# Designing a minibinder for the strand edges of a poppy FBD protein

An exposed β-strand edge poses a double problem: a binder must satisfy its backbone hydrogen bonds while fitting the greasy and charged side chains alongside. Here the target was an FBD domain-containing protein from Papaver somniferum, and the binder had 89 residues. All structures and outcomes below were computed, and none was checked experimentally.

Target sequence: MVLKKTQKKKPKRGGNDDEEDKIKLSLFDCDFHNFKVLCITSPSLKHLSIRNCRLLHQTLKVFAPNLLTLTYAADLPADFVLDSFQSLVEADVQIFNDLDQARIYGPSIKLYQKLSNVKLLKTSGSSFRGVRSNDLQDDDWTINSLPQYSMPNLKVVLIRNFIGRKVELDVVKFFLANAEVLQTLTIMISIHLSKDYKKQTQIASELLKFPRYSASCALQFMTPE

Starting binder: MEKIKNEIILEVGDYEFILRQYEDEDDGDDGDWILYISRKDDDELEPLLEVSSTESVAYILDKVMEAIKNFLKSQGIELDLPIEVEEED

This is the structural model for those sequences.
């Protein structure tokens, strides 16, 4: 296939052959307070985006086996019921402003467990921090809650809103140690630390100590203005 | 000026289907649901269907999905995309 490269770099100027790749469902600012369950079942769906939706008391079910991209940028729902995302290439997961009820709602582990096949993972430090803010011990949630799955296709990781808590550092350590083909891991420091150069330096120093399965992996450290 | 309370967008090929629920201007309660269509190269929204806010959302989504499916079928596009909700009894 690659042997005939000139014919395989098709122009991306459109055509009707891409119609299945353009099937996208986006939910914005939805408040589903009258529901118990929101269920999305679609073999045809390629792209799902859920942003700023309130699902605090609802179960989100998604059965979209051919999904190529997933964006979930909202509060944690009461539960996830998810199929395998065998075709998923890209995921962007940002769990917002949870009420920090770690006893009731643990970390977003059920969602992350379904992202094992992606090539690109975007996420946020805030997605991990809510569980660790109370007097309950780390036993409620830890990095050991992530699956021991190989991440065979993961090439790029971006983590936004990073403040360097232990759980965030452990997540970075996990990706560096277990993502065999990782090319780039980018840490974007939270705006709240933009003037705290000492903390930024401490975070960078800690990250540089972590072993990397992929020797060629570039670790990038970015700060907001 | 009308406020949008809920918005669901389905993109299929060059088409964009936008389901909106507006806030009722008189009392701030839930208003009716309107399904729009546009082509992605067009800035204008064409209303296809309006469903009363007195209907259950399950009924609204069923009617909306049926309208989308019928429109796409008229354009030669077969789509199976059920979005279902389970309401409290």
């Amino acid at each position: 296939m690659v042997l005939k490269k000139t014919q395989k770099k098709k122009p991306k100027r459109g055509g009707n052959d891409d119609e299945e790749d353009k099937i996208k469902l986006s939910l914005f600012d939805c408040d589903f307070h009258n529901f118990k369950v929101l269920c999305i079942t679609s073999p045809s769906l390629k792209h799902l985006s859920i942003r700023n939706c309130r699902l605090l008391h609802q179960t989100l079910k998604v059965f979209a086996p051919n999904l190529l991209t997933l964006t979930y940028a909202a509060d944690l729902p009461a539960d996830f019921v998810l199929d395998s995302f065998q075709s998923l290439v890209e995921a962007d997961v940002q769990i917002f402003n949870d009420l920090d009820q770690a006893r009731i709602y643990g970390p977003s582990i059920k969602l992350y467990q379904k992202l094992s096949n992606v090539k690109l993972l975007k996420t946020s430090g805030s997605s991990f921090r809510g569980v660790r803010s109370n007097d309950l011990q780390d036993d409620d949630w830890t990095i050991n809650s992530l699956p021991q799955y190989s991440m065979p296709n993961l090439k790029v990781v971006l983590i936004r809103n990073f403040i360097g808590r232990k759980v965030e550092l452990d997540v970075v350590k996990f990706f560096l140690a277990n993502a065999e083909v990782l090319q780039t891991l980018t840490i974007m420091i939270s705006i709240h630390l933009s003037k705290d150069y000492k903390k930024q330096t401490q975070i960078a120093s800690e990250l540089l100590k972590f072993p990397r399965y992929s020797a060629s992996c570039a670790l990038q450290f970015m700060t907001p203005e | 000026m009308e406020k949008i309370k809920n918005e669901i967008i389905l993109e299929v090929g060059d088409y964009e289907f936008i389901l909106r629920q507006y806030e009722d201007e008189d009392d701030g309660d839930d208003g009716d649901w309107i399904l729009y269509i546009s082509r992605k190269d067009d800035d204008e929204l064409e209303p296809l269907l309006e469903v009363s806010s007195t209907e259950s959302v399950a009924y609204i989504l069923d009617k909306v999905m049926e309208a989308i499916k019928n429109f796409l079928k008229s354009q030669g596009i077969e789509l199976d995309l059920p979005i279902e909700v389970e309401e409290e009894d």

Initially, the binder's first strand paired with target Lys24, Ser26 and Phe28. Its fifth strand and the preceding loop paired with target Lys36, Val37, Cys39 and Thr41. Each round made one edit to the working design, meaning the best so far.

## Round 1: glutamate 88 to isoleucine

Binder Glu88, in the C-terminal tail, lay against target Phe35 and Lys36. With isoleucine, predicted affinity increased greatly, and the edit was kept. Ile88 held both contacts and added target Asn34, although binder Asp14 lost its salt bridge to target Lys22. A nonpolar side chain probably suited the aromatic ring and the lysine's hydrocarbon stem better.

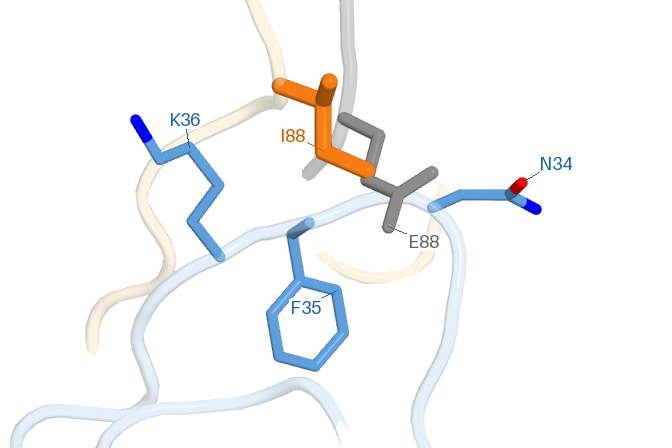
Glutamate 88 (gray) to isoleucine (orange), with target Asn34, Phe35 and Lys36 in blue. Dashes in these pictures mark polar contacts in a single prediction; the description keeps to bonds found in a majority of the models.

## Round 2: isoleucine 9 to valine

In the first strand, binder Ile9 paired with target Ser26 and touched target Phe28. The modelled interface improved, so valine joined the working design. Both interactions survived, and binder Glu7 now also rested against that phenylalanine. Removing one carbon may have let the strands settle together.

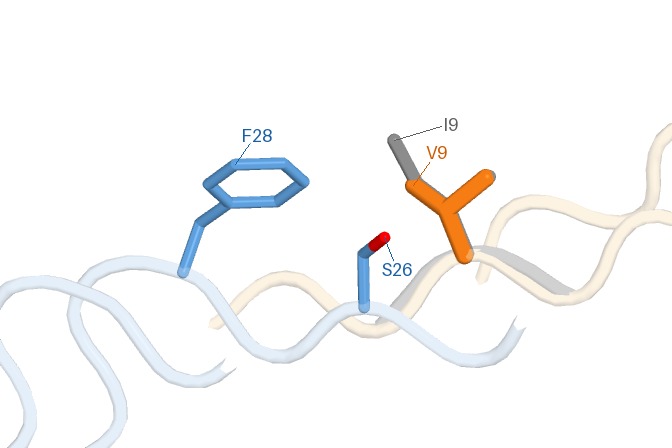
Isoleucine 9 to valine, beside target Ser26 and Phe28.

## Round 3: glutamate 11 to isoleucine

Further along that strand, binder Glu11 paired with and leaned on target Lys24, and formed a salt bridge with target Arg13. The calculation strongly disfavored isoleucine, and glutamate stayed. No reliable binding geometry emerged, so losing the charge pair was only a plausible explanation.

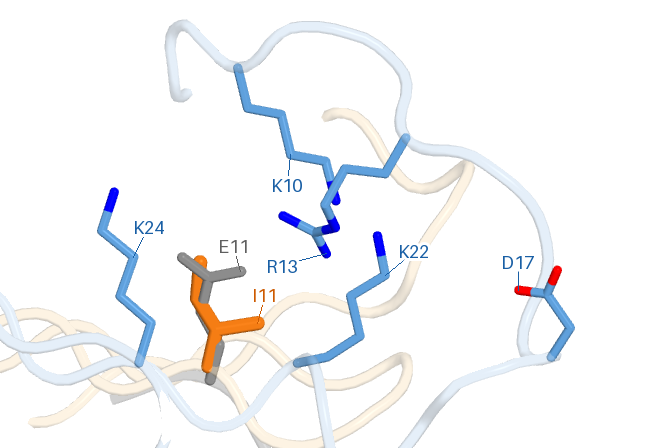
Glutamate 11 to isoleucine, near target Arg13, Lys22 and Lys24.

## Round 4: tyrosine 36 to phenylalanine

Binder Tyr36, in the third strand, touched target Thr6. Removing its hydroxyl left predicted affinity about level, and the edit was not adopted. Phe36 made no lasting target contact, and binder Ile88 slipped off target Lys36, suggesting that neither lost contact counted for much.

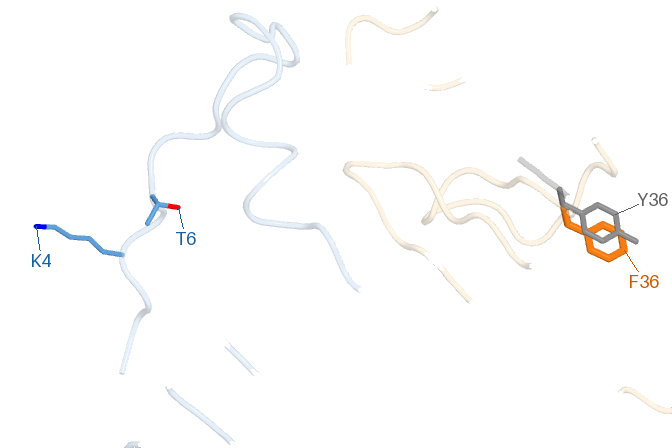
Tyrosine 36 to phenylalanine, with target Lys4 and Thr6.

## Round 5: glutamate 11 to tyrosine

This edit put an aromatic ring where binder Glu11 met target Arg13 and Lys24. Predicted affinity decreased sharply, and tyrosine was dropped. Tyr11 preserved the lysine contacts but not the salt bridge, while binder Val9 lost target Phe28. Together with round 3, this suggested that the negative charge mattered.

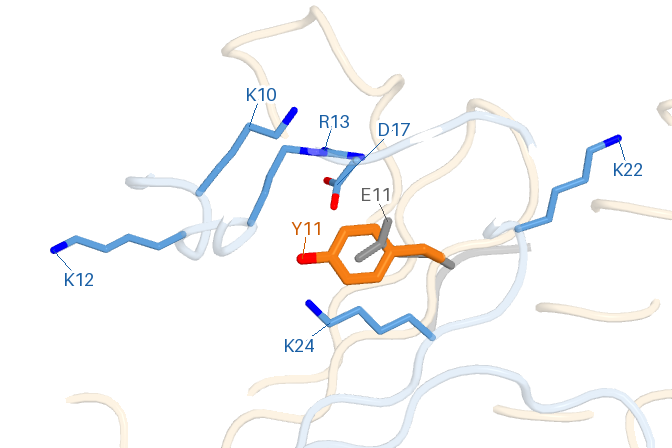
Glutamate 11 to tyrosine, near target Arg13, Lys22 and Lys24.

## Round 6: glutamate 16 to lysine

From the second strand, binder Glu16 formed a salt bridge with target Lys8. Reversing the charge was computed to be highly unfavorable, and glutamate remained. Lys16 found no stable partner and the binder shifted, gaining a salt bridge from its Asp89 to target Lys36. An attraction to the target's basic N-terminal stretch had probably become a repulsion.

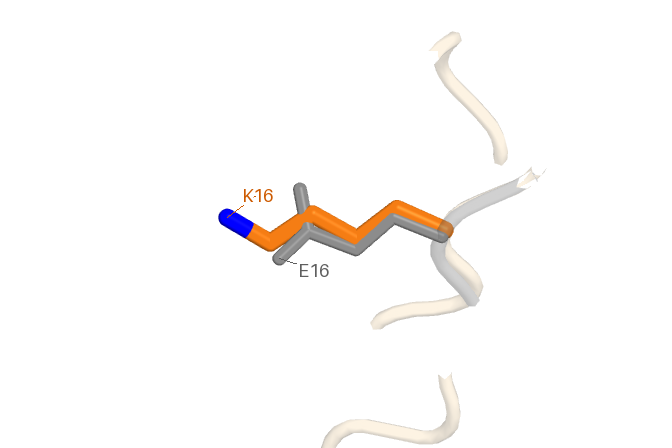
Glutamate 16 to lysine, with no target residue near enough to show.

## Round 7: lysine 73 to alanine

Binder Lys73 sat in the helix without a persistent target contact. The calculation was essentially indifferent to alanine, so the working design stood. Ala73 also had no partner, as expected away from the interface. Elsewhere, binder Val57 touched target Phe35 and binder Ile88 left target Lys36.

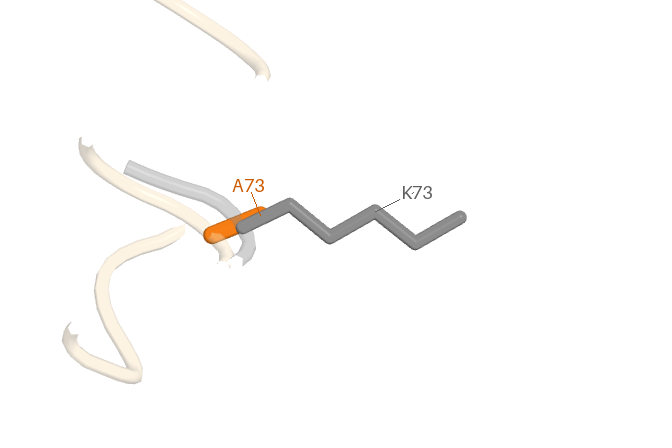
Lysine 73 to alanine, with no target residue within drawing range.

## Round 8: valine 85 to leucine

In the fifth strand, binder Val85 rested on target Phe35. The modelled interface deteriorated badly with leucine, which was discarded. Yet Leu85 reached more target residues: Phe32, Phe35 and Leu38. Its extra bulk or weaker preference for strands may have outweighed those contacts.

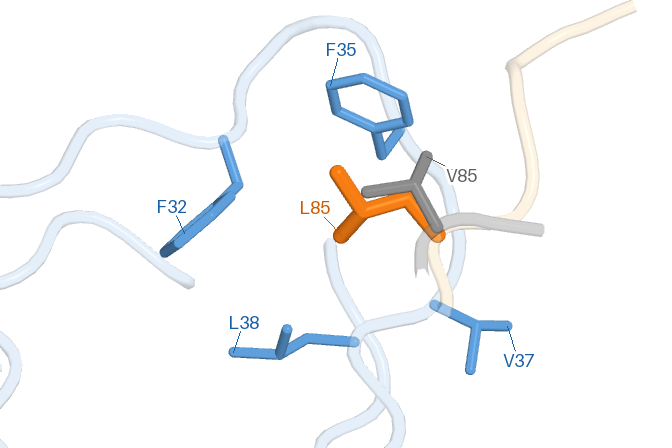
Valine 85 to leucine, among target Phe32, Phe35, Val37 and Leu38.

## Round 9: valine 85 to tyrosine

Next, an aromatic ring replaced binder Val85 against target Phe35. This was heavily disfavored by the calculation and set aside. Tyr85 still touched the phenylalanine, but other contacts rearranged, with binder Asn6 leaving target Cys30 and binder Leu81 leaving target Ser42. The ring was probably too bulky.

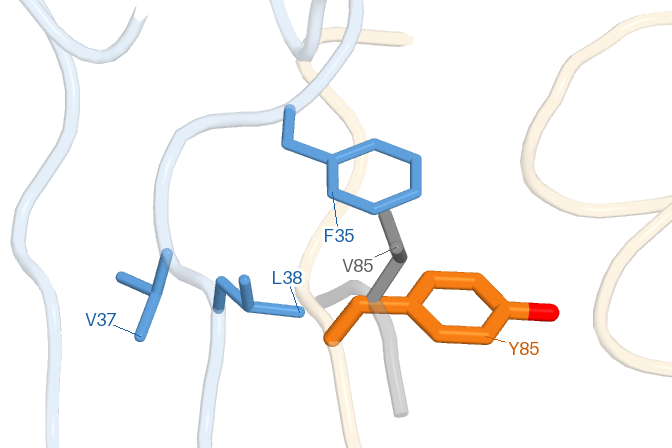
Valine 85 to tyrosine, beside target Phe35, Val37 and Leu38.

## Round 10: valine 85 to methionine

Methionine placed a flexible chain where binder Val85 met target Phe35. Predicted affinity decreased steeply, so valine stayed. Met85 reached the same residues as leucine, but the backbone hydrogen bond from binder Pro82 to target Thr41 disappeared. All three replacements were larger than valine and lacked its β-branch, so either property could have been responsible.

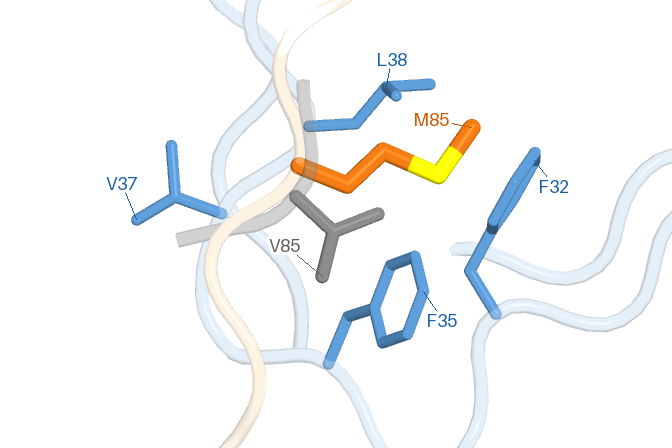
Valine 85 to methionine, among target Phe32, Phe35, Val37 and Leu38.

## Round 11: glutamate 16 to leucine

Here binder Glu16, the partner of target Lys8, became nonpolar. The modelled interface deteriorated, and the edit was rejected. Leu16 held no consistent contact, and the binder again moved. The penalty was milder than with lysine, consistent with removing an attraction without adding a repulsion.

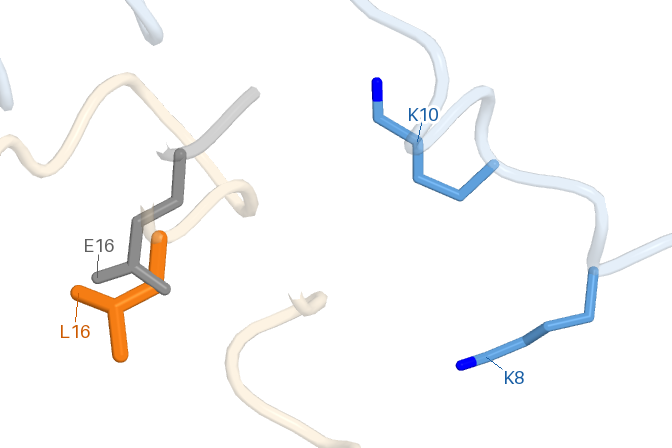
Glutamate 16 to leucine, near target Lys8 and Lys10.

## Round 12: valine 9 to tyrosine

Binder Val9 paired with target Ser26 and lay against target Phe28. Tyrosine was computed to be very unfavorable and was not retained. The backbone pairing held, but the side chain now leaned on the serine instead of the phenylalanine. Since valine also outperformed isoleucine, space here appeared limited.

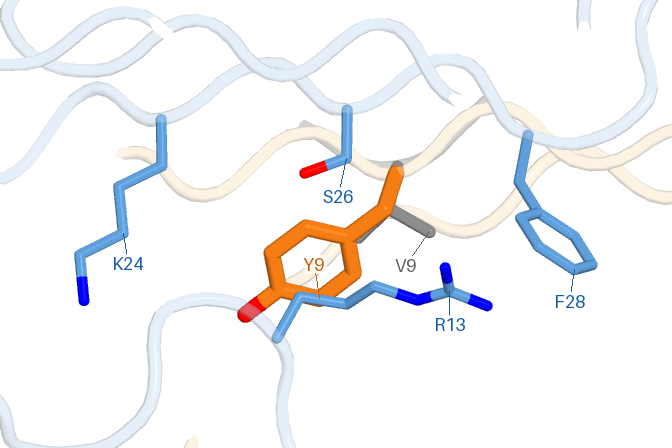
Valine 9 to tyrosine, with target Lys24, Ser26 and Phe28.

## Round 13: tyrosine 36 to threonine

This edit removed the ring with which binder Tyr36 touched target Thr6. Predicted affinity hardly moved, and tyrosine remained. Thr36 had no regular contact, and the binder shifted position. As in round 4, the original contact seemed dispensable.

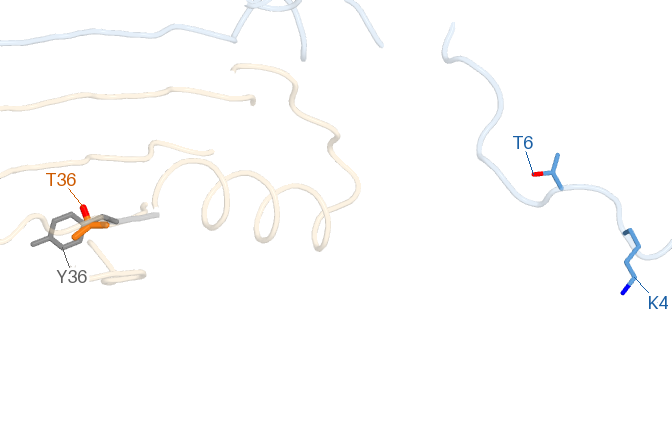
Tyrosine 36 to threonine, with target Lys4 and Thr6.

## Round 14: asparagine 6 to tyrosine

Early in the first strand, binder Asn6 touched target Cys30 and hydrogen-bonded to the backbone of target Asp31. The calculation disfavored tyrosine, so asparagine stayed. Tyr6 kept both interactions and also lay against the aspartate, while binder Ile88 lost target Lys36. These contacts did not clearly explain the result.

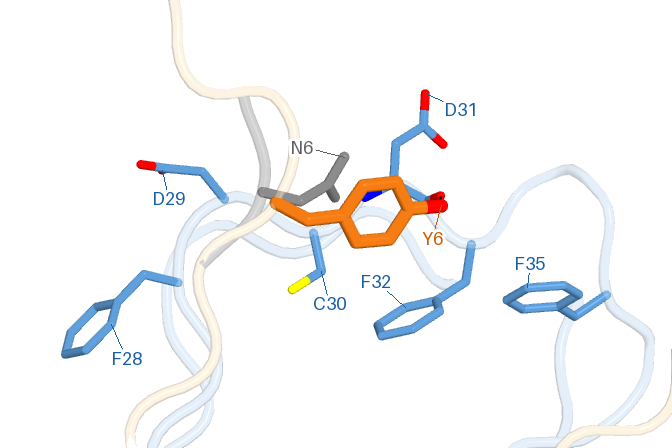
Asparagine 6 to tyrosine, beside target Cys30, Asp31 and Phe32.

## Round 15: glutamate 84 to serine

Binder Glu84, in the fifth strand, met target Cys39 only through backbone pairing. Serine increased predicted affinity and entered the working design. The pairing persisted, binder Ile83 gained target Leu27 and Leu38, and binder Val85 also reached the latter. Meanwhile, binder Leu10 left target Leu25, and contacts with target Ser42 vanished. A smaller, neutral side chain may have let its hydrophobic neighbors sit closer.

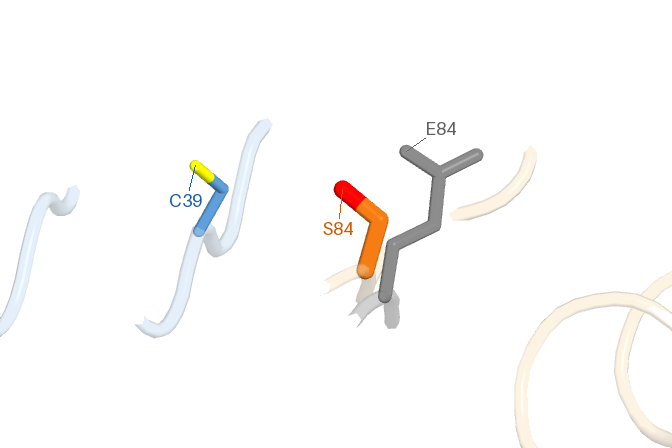
Glutamate 84 to serine, beside target Cys39.

## Round 16: valine 57 to glycine

From the helix, binder Val57 touched target Phe32 and Phe35. The modelled interface deteriorated severely, and valine was retained. Gly57 only grazed target Phe35, while binder Asn6 and Trp33 lost target Phe32. Despite new contacts near the binder's tail, glycine probably left the rings poorly covered and may have loosened the helix.

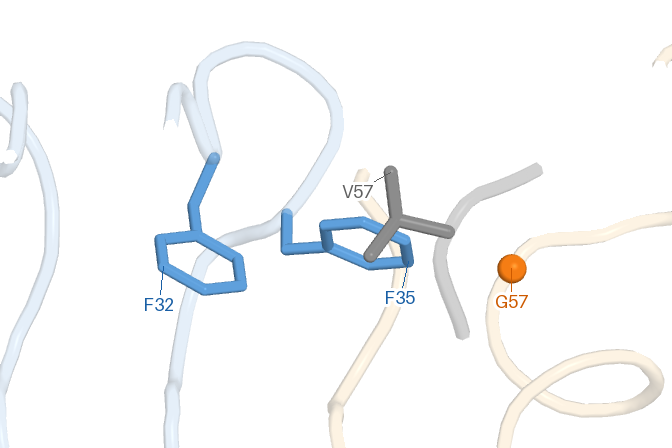
Valine 57 to glycine, with target Phe32 and Phe35.

## The resulting design

The best design carried three edits: glutamate 88 to isoleucine, isoleucine 9 to valine and glutamate 84 to serine. Its interface was confidently modelled, and its predicted affinity was far above that of the start.

Final binder: MEKIKNEIVLEVGDYEFILRQYEDEDDGDDGDWILYISRKDDDELEPLLEVSSTESVAYILDKVMEAIKNFLKSQGIELDLPISVEEID

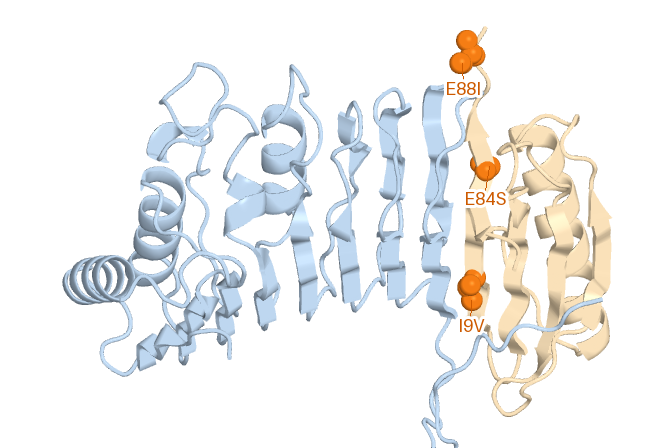
The final complex, with the target pale blue, the binder pale orange and the edited side chains as orange spheres.

## What this target wants

The predictions favored two paired strands, with binder positions 7, 9 and 11 along target Lys24 to Phe28, and binder positions 82, 84 and 86 along target Lys36 to Thr41.

They also favored compact, β-branched hydrophobic side chains: binder Val9 on target Phe28, and binder Val57, Val85 and Ile88 around target Phe35. Acidic residues were preferred at binder positions 11 and 16, near the target's basic N-terminal stretch, although the final model showed neither salt bridge and binder Glu16 instead hydrogen-bonded to target Thr6. Small polar residues suited binder positions 6 and 84, while the edits at 36 and 73 made little difference.

The calculations argued against enlarging binder residues 6, 9 or 85, removing the charge at 11 or 16, or stripping the side chain from 57, even when new contacts appeared.